Target, a transcriptional regulator from Sphingomonadaceae (possibly a single domain of it): MAQDDQAPIAAHALQLALKAAGDNQSELARVCGCSQGAVWQMLNKPQPRLSHLYVLKVEQAYGIPRHLLRPDIYPRPIEAVQTDQVQAA

Starting design, a 66-residue minibinder: SEIEREAERRLDEKDDDIEANAYRAQGGQPQPPAPGEKSFRERLKEQNPPAHRAAREALVRRLAAQ

The site combines nonpolar target residues, including Leu53, Leu56, Ile73 and Tyr74, with polar and charged ones, including Arg49, His52 and Arg70. The binder approaches mainly through its first and third helices. Every structure and outcome here is computed, and none has been measured. Mutated residues always belong to the binder, and the partners they touch belong to the target.

Step 1 puts aspartate in place of Leu44, which rests on Leu53, and leucine in place of Ala58, which meets Ile73 and Tyr74. Is this variant expected to keep, gain or lose binding?

Prediction: It is likely to lose binding, and no reliable pose emerges. A charge against Leu53 or crowding at position 58 could each be responsible. The starting design stays.

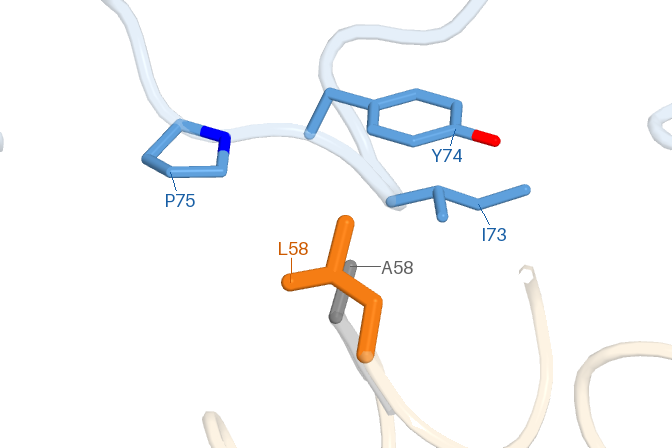
Leucine replacing Ala58 near target Ile73, Tyr74 and Pro75, with the old side chain gray, the new one orange and target residues blue. The close-ups each come from a single predicted structure, whose polar contacts are dashed; the text goes by what most predictions agree on, which may be fewer bonds.

Step 2 places tyrosine at Asp15, valine at Ile18 and isoleucine at Ala22, all in the first helix. Asp15 forms salt bridges with Arg49 and Arg70 and hydrogen bonds with His52. Ile18 touches Ala38, Met42 and Ser51, while Ala22 meets Gly37 and Ala38. Determine whether the variant retains, exceeds or falls short of the starting design's predicted binding.

Prediction: It falls far short, with no dependable placement on the target. Removing the carboxylate that pairs with two arginines is a plausible cause, though the other mutations may contribute.

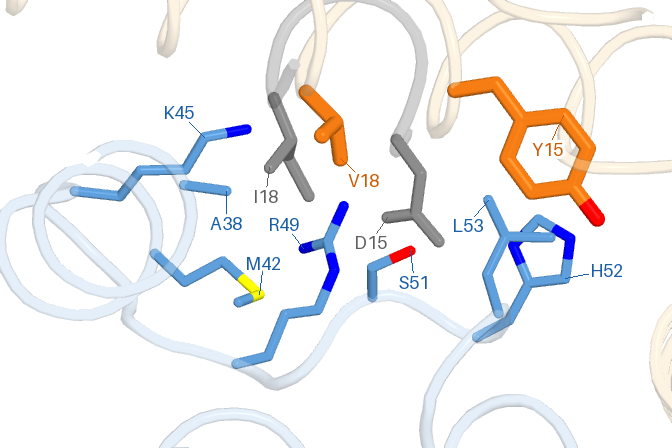
Valine at 18 and tyrosine at 15, laid onto the earlier pose near target Met42, Arg49, Ser51 and His52.

Step 3 puts aspartate in place of Lys14, which bridges to Asp72 and bonds to Arg49 through its backbone, and glycine in place of Ala51, which lies on Leu53 and Leu56. What is the computed verdict on binding?

Prediction: Favorable, with stronger binding, and both mutations carry forward. Asp14 pairs with Arg49 and Arg70 and hydrogen-bonds to the side chain and backbone of His52, largely taking over from Asp15. Binder Glu13 also reaches Arg49, while Gly51 only grazes the target. An acid probably suits this arginine-rich spot better than lysine, though glycine's share is unknown.

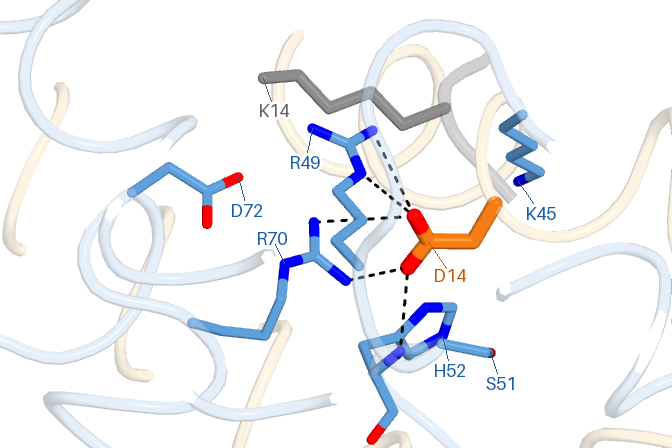
Aspartate replacing Lys14 among target Arg49, His52, Arg70 and Asp72.

Step 4 introduces valine for Leu11, leucine for Ala55 and aspartate for Arg62. Leu11 leans on His52. Ala55 sits against His52 and Ile73, its backbone bonded to Tyr74, and Arg62 bonds to the backbone of Pro71 and Asp72. Is this a predicted improvement over the best design so far?

Prediction: No, it is a large step backward, without a credible pose. Leucine may overfill position 55, and aspartate cannot replace arginine's hydrogen-bond donors, but the effects are inseparable here.

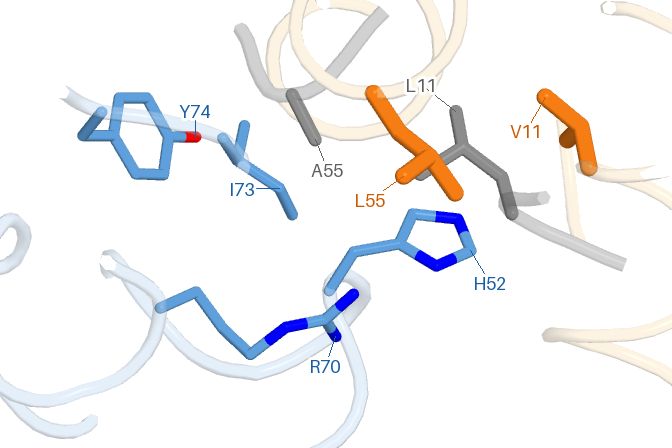
Leucine at 55 and valine at 11, with target His52, Arg70, Ile73 and Tyr74.

Step 5 puts serine in place of Ile18, now only brushing Ala38, Met42, Ser51 and Tyr54, and glutamate in place of Leu59, which packs against Ile73. Does the variant lose predicted affinity?

Prediction: Yes, a great deal, and the complex is no longer modelled with confidence. Both mutations make a nonpolar position polar, which probably costs hydrophobic packing.

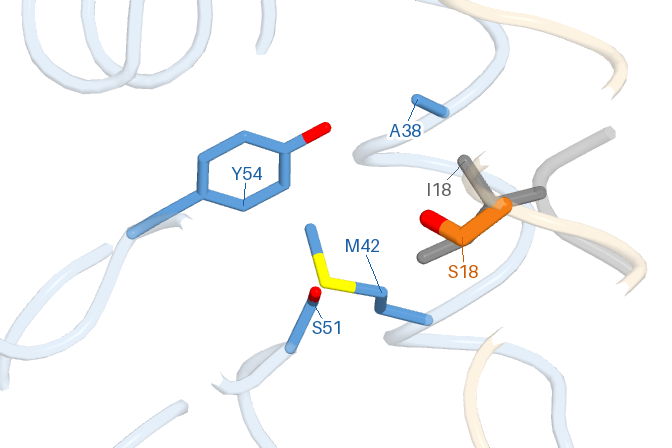
Serine replacing Ile18 near target Ala38, Met42, Ser51 and Tyr54.

Step 6 tries only leucine in place of Ile18, at the same lightly touched patch. Should we expect binding to be kept, gained or lost?

Prediction: It is likely to be kept, about unchanged. Leucine skims Ala38, Gln41, Met42 and Ser51, suggesting that this loose contact accepts either shape. Isoleucine stays.

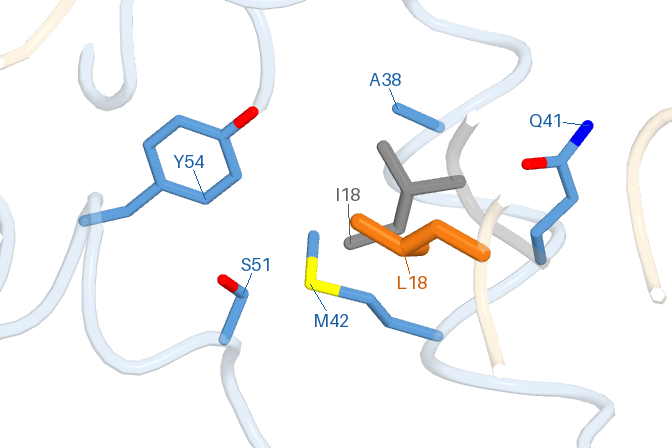
Leucine replacing Ile18 near target Ala38, Gln41, Met42 and Tyr54.

Step 7 puts glutamate in place of Asn21, which touches Gln41 and hydrogen-bonds to the backbone of Gly37. Determine whether predicted binding matches, exceeds or falls short of the best design so far.

Prediction: It roughly matches. Glutamate retains only the Gln41 contact, so the bond to Gly37 seems to be worth little. The mutation is not adopted.

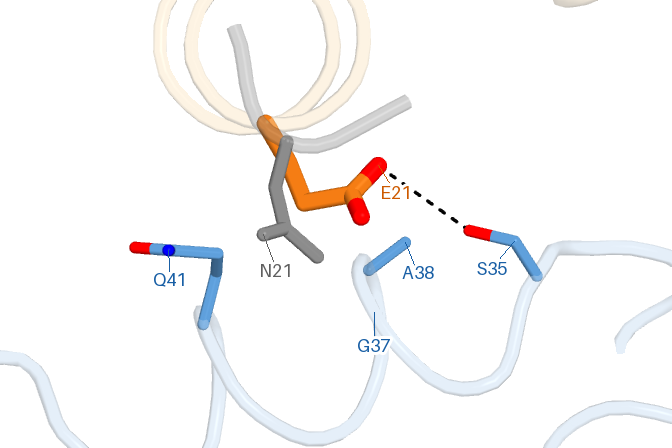
Glutamate replacing Asn21 beside target Gly37, Ala38 and Gln41.

Step 8 puts methionine in place of Ala55, the third-helix residue that meets His52, Ile73 and Tyr74. What is the verdict on modelled binding?

Prediction: Unfavorable, with much weaker binding and no trustworthy pose. This single mutation is enough to cause the loss. The helix apparently lies too close to the target for a long side chain, which would also fit step 4.

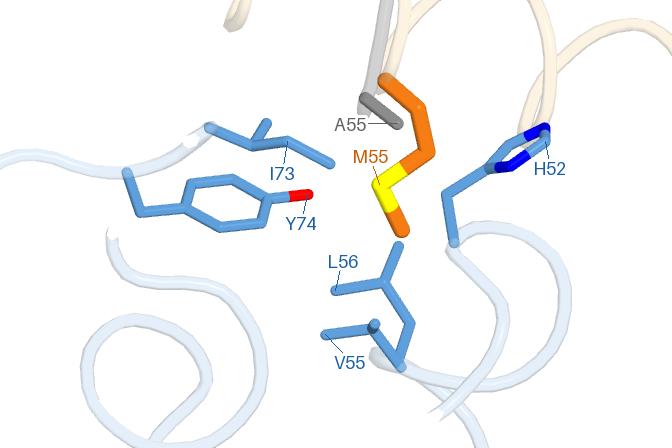
Methionine replacing Ala55 among target His52, Leu56, Ile73 and Tyr74.

Step 9 tries phenylalanine in place of Ala22, which by now has no lasting contact with the target. Does this improve on the best design so far in predicted binding?

Prediction: No, it is on par, and alanine stays. The ring just grazes Gln41, so the position probably offers room but little surface to bury.

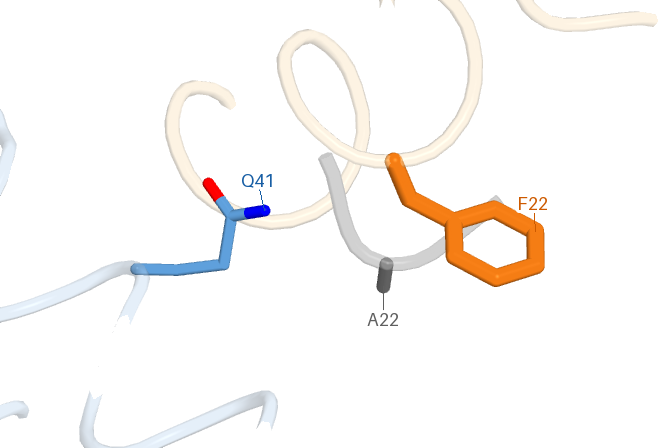
Phenylalanine replacing Ala22 near target Gln41, with the old binder laid onto the new pose.

Step 10 puts glutamate in place of Asn21, Pro50 and Ala54. Asn21 contacts Gly37 and Gln41, Pro50 brushes Leu56, and Ala54 rests on Leu56 and Tyr74. Is the variant computed to lose affinity?

Prediction: No, it gains affinity, and all three mutations are kept. Glu54 stays on Leu56 and forms a salt bridge with Arg66. Glu21 touches Gln41 and Glu50 skims Leu56, while binder Glu13 lets go of Arg49. Since Glu21 alone made little difference, the gain probably involves position 50 or 54, perhaps through the new charge pair.

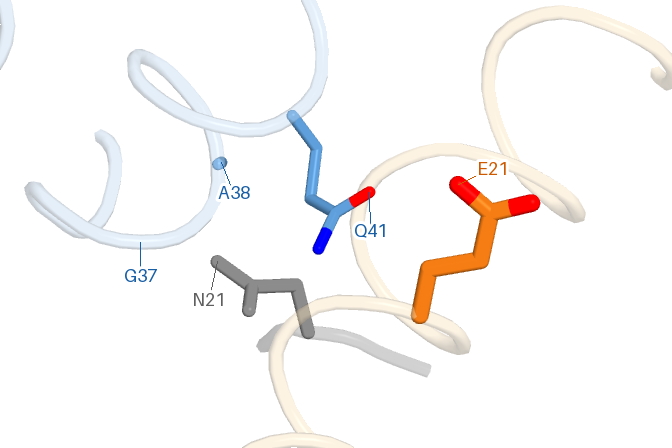
Glutamate replacing Asn21 near target Gly37, Ala38 and Gln41.

Step 11 puts glutamine in place of Glu21, which lies against Gln41. Is the variant expected to keep, gain or lose binding?

Prediction: It is likely to keep it. Glutamine touches Gly37 instead, and the similar results for three polar residues suggest that charge matters little here. Glutamate stays.

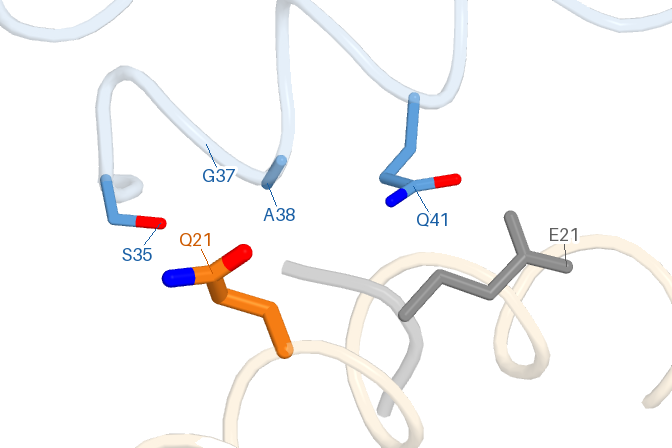
Glutamine replacing Glu21 near target Ser35, Gly37 and Gln41.

Step 12 tests leucine alone in place of Ala58, which faces Ile73 and Tyr74. Determine how its predicted binding compares with the best design so far.

Prediction: It falls short. Leucine touches the same partners, but binder Ala55 loses its backbone bond to Tyr74, and binder Glu54 moves from Leu56 to Tyr74. The extra bulk seems to nudge the helix out of position, as it may have in step 1.

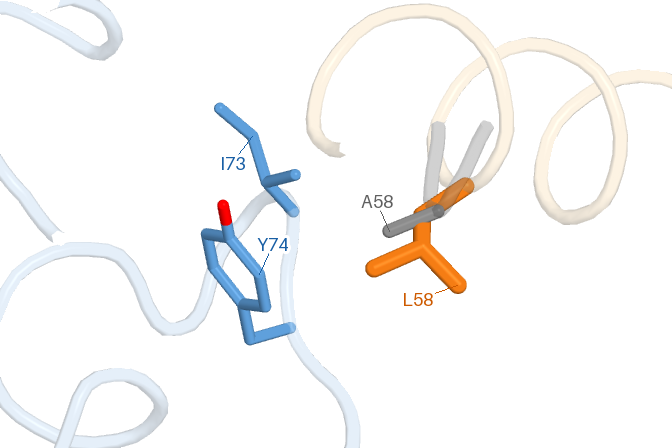
Leucine replacing Ala58 against target Ile73 and Tyr74.

Step 13 puts asparagine in place of the binder's His52, which makes only faint contact with the target's His52 and Leu53. What is the computed binding verdict?

Prediction: Favorable, with stronger binding, and the mutation carries forward. Asn52 settles against Leu53. The smaller side chain may fit this close approach better, although the contacts explain little more.

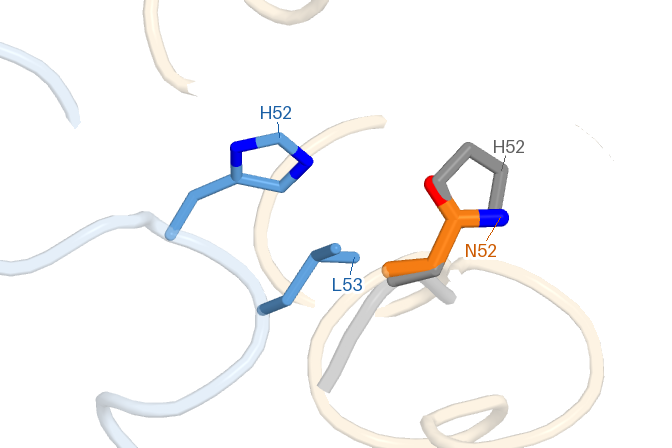
Asparagine replacing binder His52 beside target His52 and Leu53.

Step 14 introduces isoleucine for Arg10 and leucine for both Asp15 and Ile18. Arg10 has no steady partner, Asp15 now hydrogen-bonds to Ser51, and Ile18 touches Ala38 and Met42. Is this a predicted improvement?

Prediction: Yes, and all three are kept. Leu15 packs against His52 and Leu53, Leu18 meets Tyr54, and Ile10 stays clear of the target. Binder Glu13 and Asp17 gain salt bridges to Arg49 and Lys45. With Asp14 serving the arginines, position 15 seems free to bury nonpolar surface, unlike in step 2. No single mutation can be credited, however.

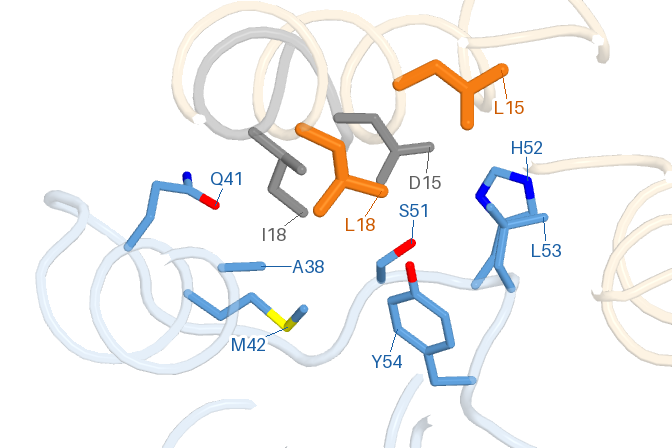
Leucines at 15 and 18, with target Met42, His52, Leu53 and Tyr54.

Step 15 places isoleucine at Glu21, threonine at Leu44 and tyrosine at Glu50. Glu21 touches Gly37 and Gln41, Leu44 covers Leu53, and Glu50 grazes Leu56. Does the variant lose predicted affinity?

Prediction: Yes, a large amount. The binder shifts, none of the new residues holds a contact, and binder Leu15, Asn52 and Ala58 each lose a partner. Uncovering Leu53 is one possible cause among the three changes.

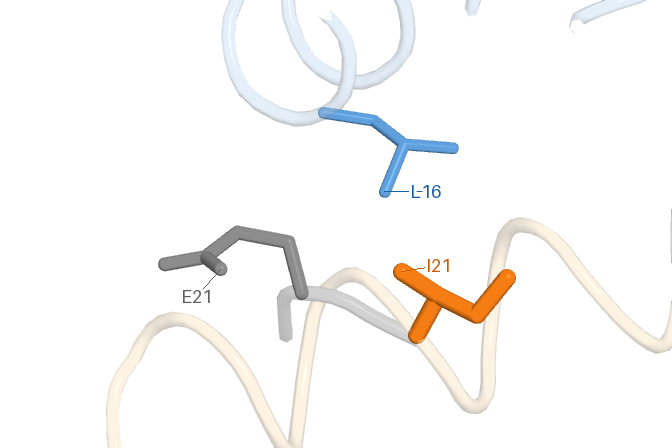
Isoleucine replacing Glu21, shown with target Leu16 and the old binder laid onto the new pose.

Step 16 puts asparagine in place of Asp17, which touches Gln41 and pairs with Lys45, and methionine in place of Leu59, which rests on Ile73. Is binding expected to be kept, gained or lost?

Prediction: It is likely to weaken. Met59 still reaches Ile73, but Asn17 scarcely meets its partners, and binder Glu13 loses Arg49. The missing salt bridges are the likelier explanation, though methionine may contribute.

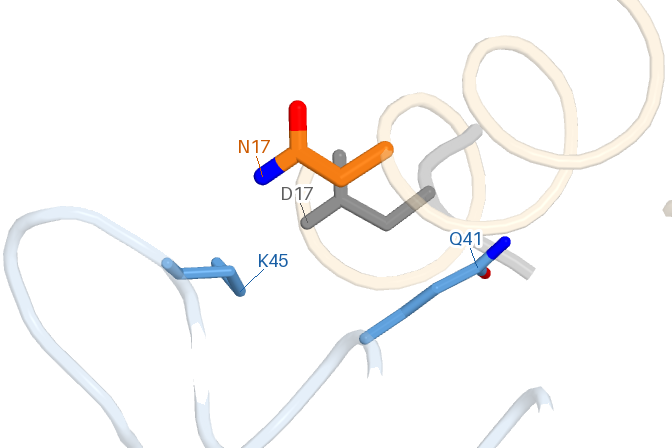
Asparagine replacing Asp17 near target Gln41 and Lys45.

Step 17 puts glutamine in place of Tyr23, which has no steady target contact, and alanine in place of Gly51, which skims His52, Leu53, Leu56 and Tyr74. Determine whether predicted binding holds, rises or falls.

Prediction: It falls. Ala51 packs on Leu53 and Leu56, while Gln23 touches nothing on the target. Binder Glu54 leaves Leu56 and pairs again with Arg66, and binder Glu21 loses Gln41. The added methyl may hold the helix away, or Tyr23 may support the binder's fold. The contacts do not settle it.

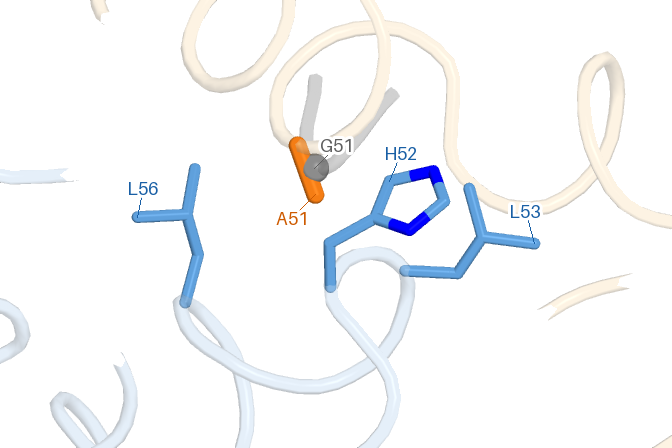
Alanine replacing Gly51 beside target His52, Leu53 and Leu56.

Step 18 introduces glutamate for Asp14 and glutamine for both Ala55 and Arg61. Asp14 engages Arg49, Ser51, His52 and Arg70, Ala55 meets His52, Ile73 and Tyr74, and Arg61 has no regular partner. What is the verdict on modelled binding?

Prediction: Unfavorable, with far weaker binding and no convincing pose. Glutamine probably crowds position 55, as methionine seemed to. Glutamate may also be too long for the Asp14 network, but it is not tested alone.

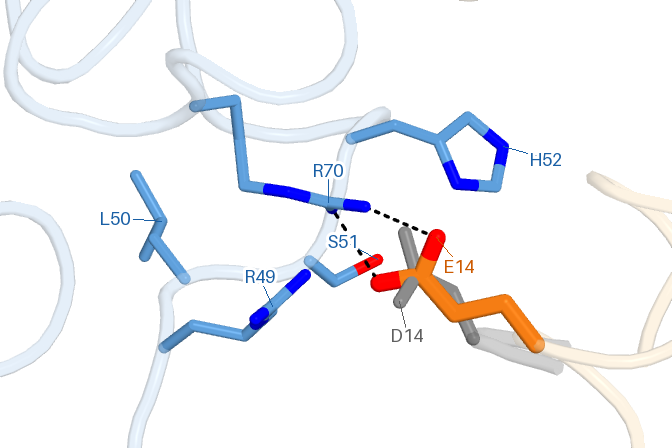
Glutamate replacing Asp14 among target Arg49, Ser51, His52 and Arg70.

The best design overall comes from step 14 and carries the mutations of steps 3, 10, 13 and 14. It has a confidently modelled interface and is predicted to bind far better than the start.

Final design: SEIEREAERILDEDLDDLEAEAYRAQGGQPQPPAPGEKSFRERLKEQNPEGNREAREALVRRLAAQ

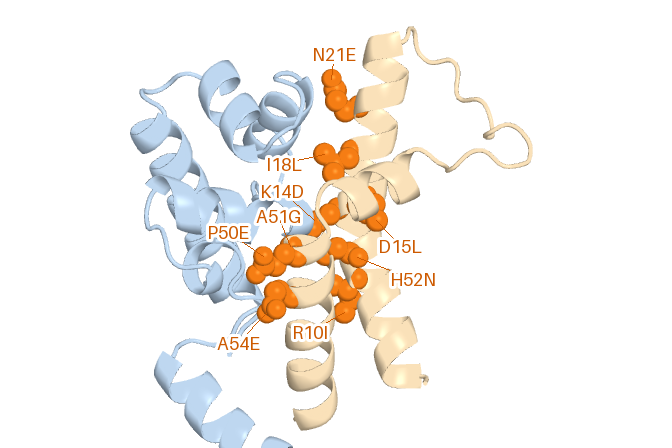
The whole final complex, with the target pale blue, the binder pale orange and side chains that differ from the start as orange spheres.

The predictions favor an acidic face on the binder's first helix, with Asp14 between target Arg49 and Arg70, Glu13 near Arg49, and Asp17 near Lys45. Beside it, they favor leucines at binder positions 11, 15, 18, 44 and 59, covering target His52, Leu53, Tyr54 and Ile73. Binder Asn48 and Arg62 supply hydrogen bonds to target Lys57 and the Pro71–Asp72 backbone. Many of these preferences rest on contacts or combined mutations, so their individual worth is uncertain.

The clearest computed preference is for small side chains where the third helix meets the target: alanine at 55 and 58, asparagine over histidine at 52 and, less certainly, glycine at 51. Binder position 21 accepts several polar residues and position 22 tolerates a ring, with little effect. The predictions argue against bulk at 55 or 58 and, more tentatively, against removing the acids that face the target's basic residues or making the leucines at 44 and 59 polar.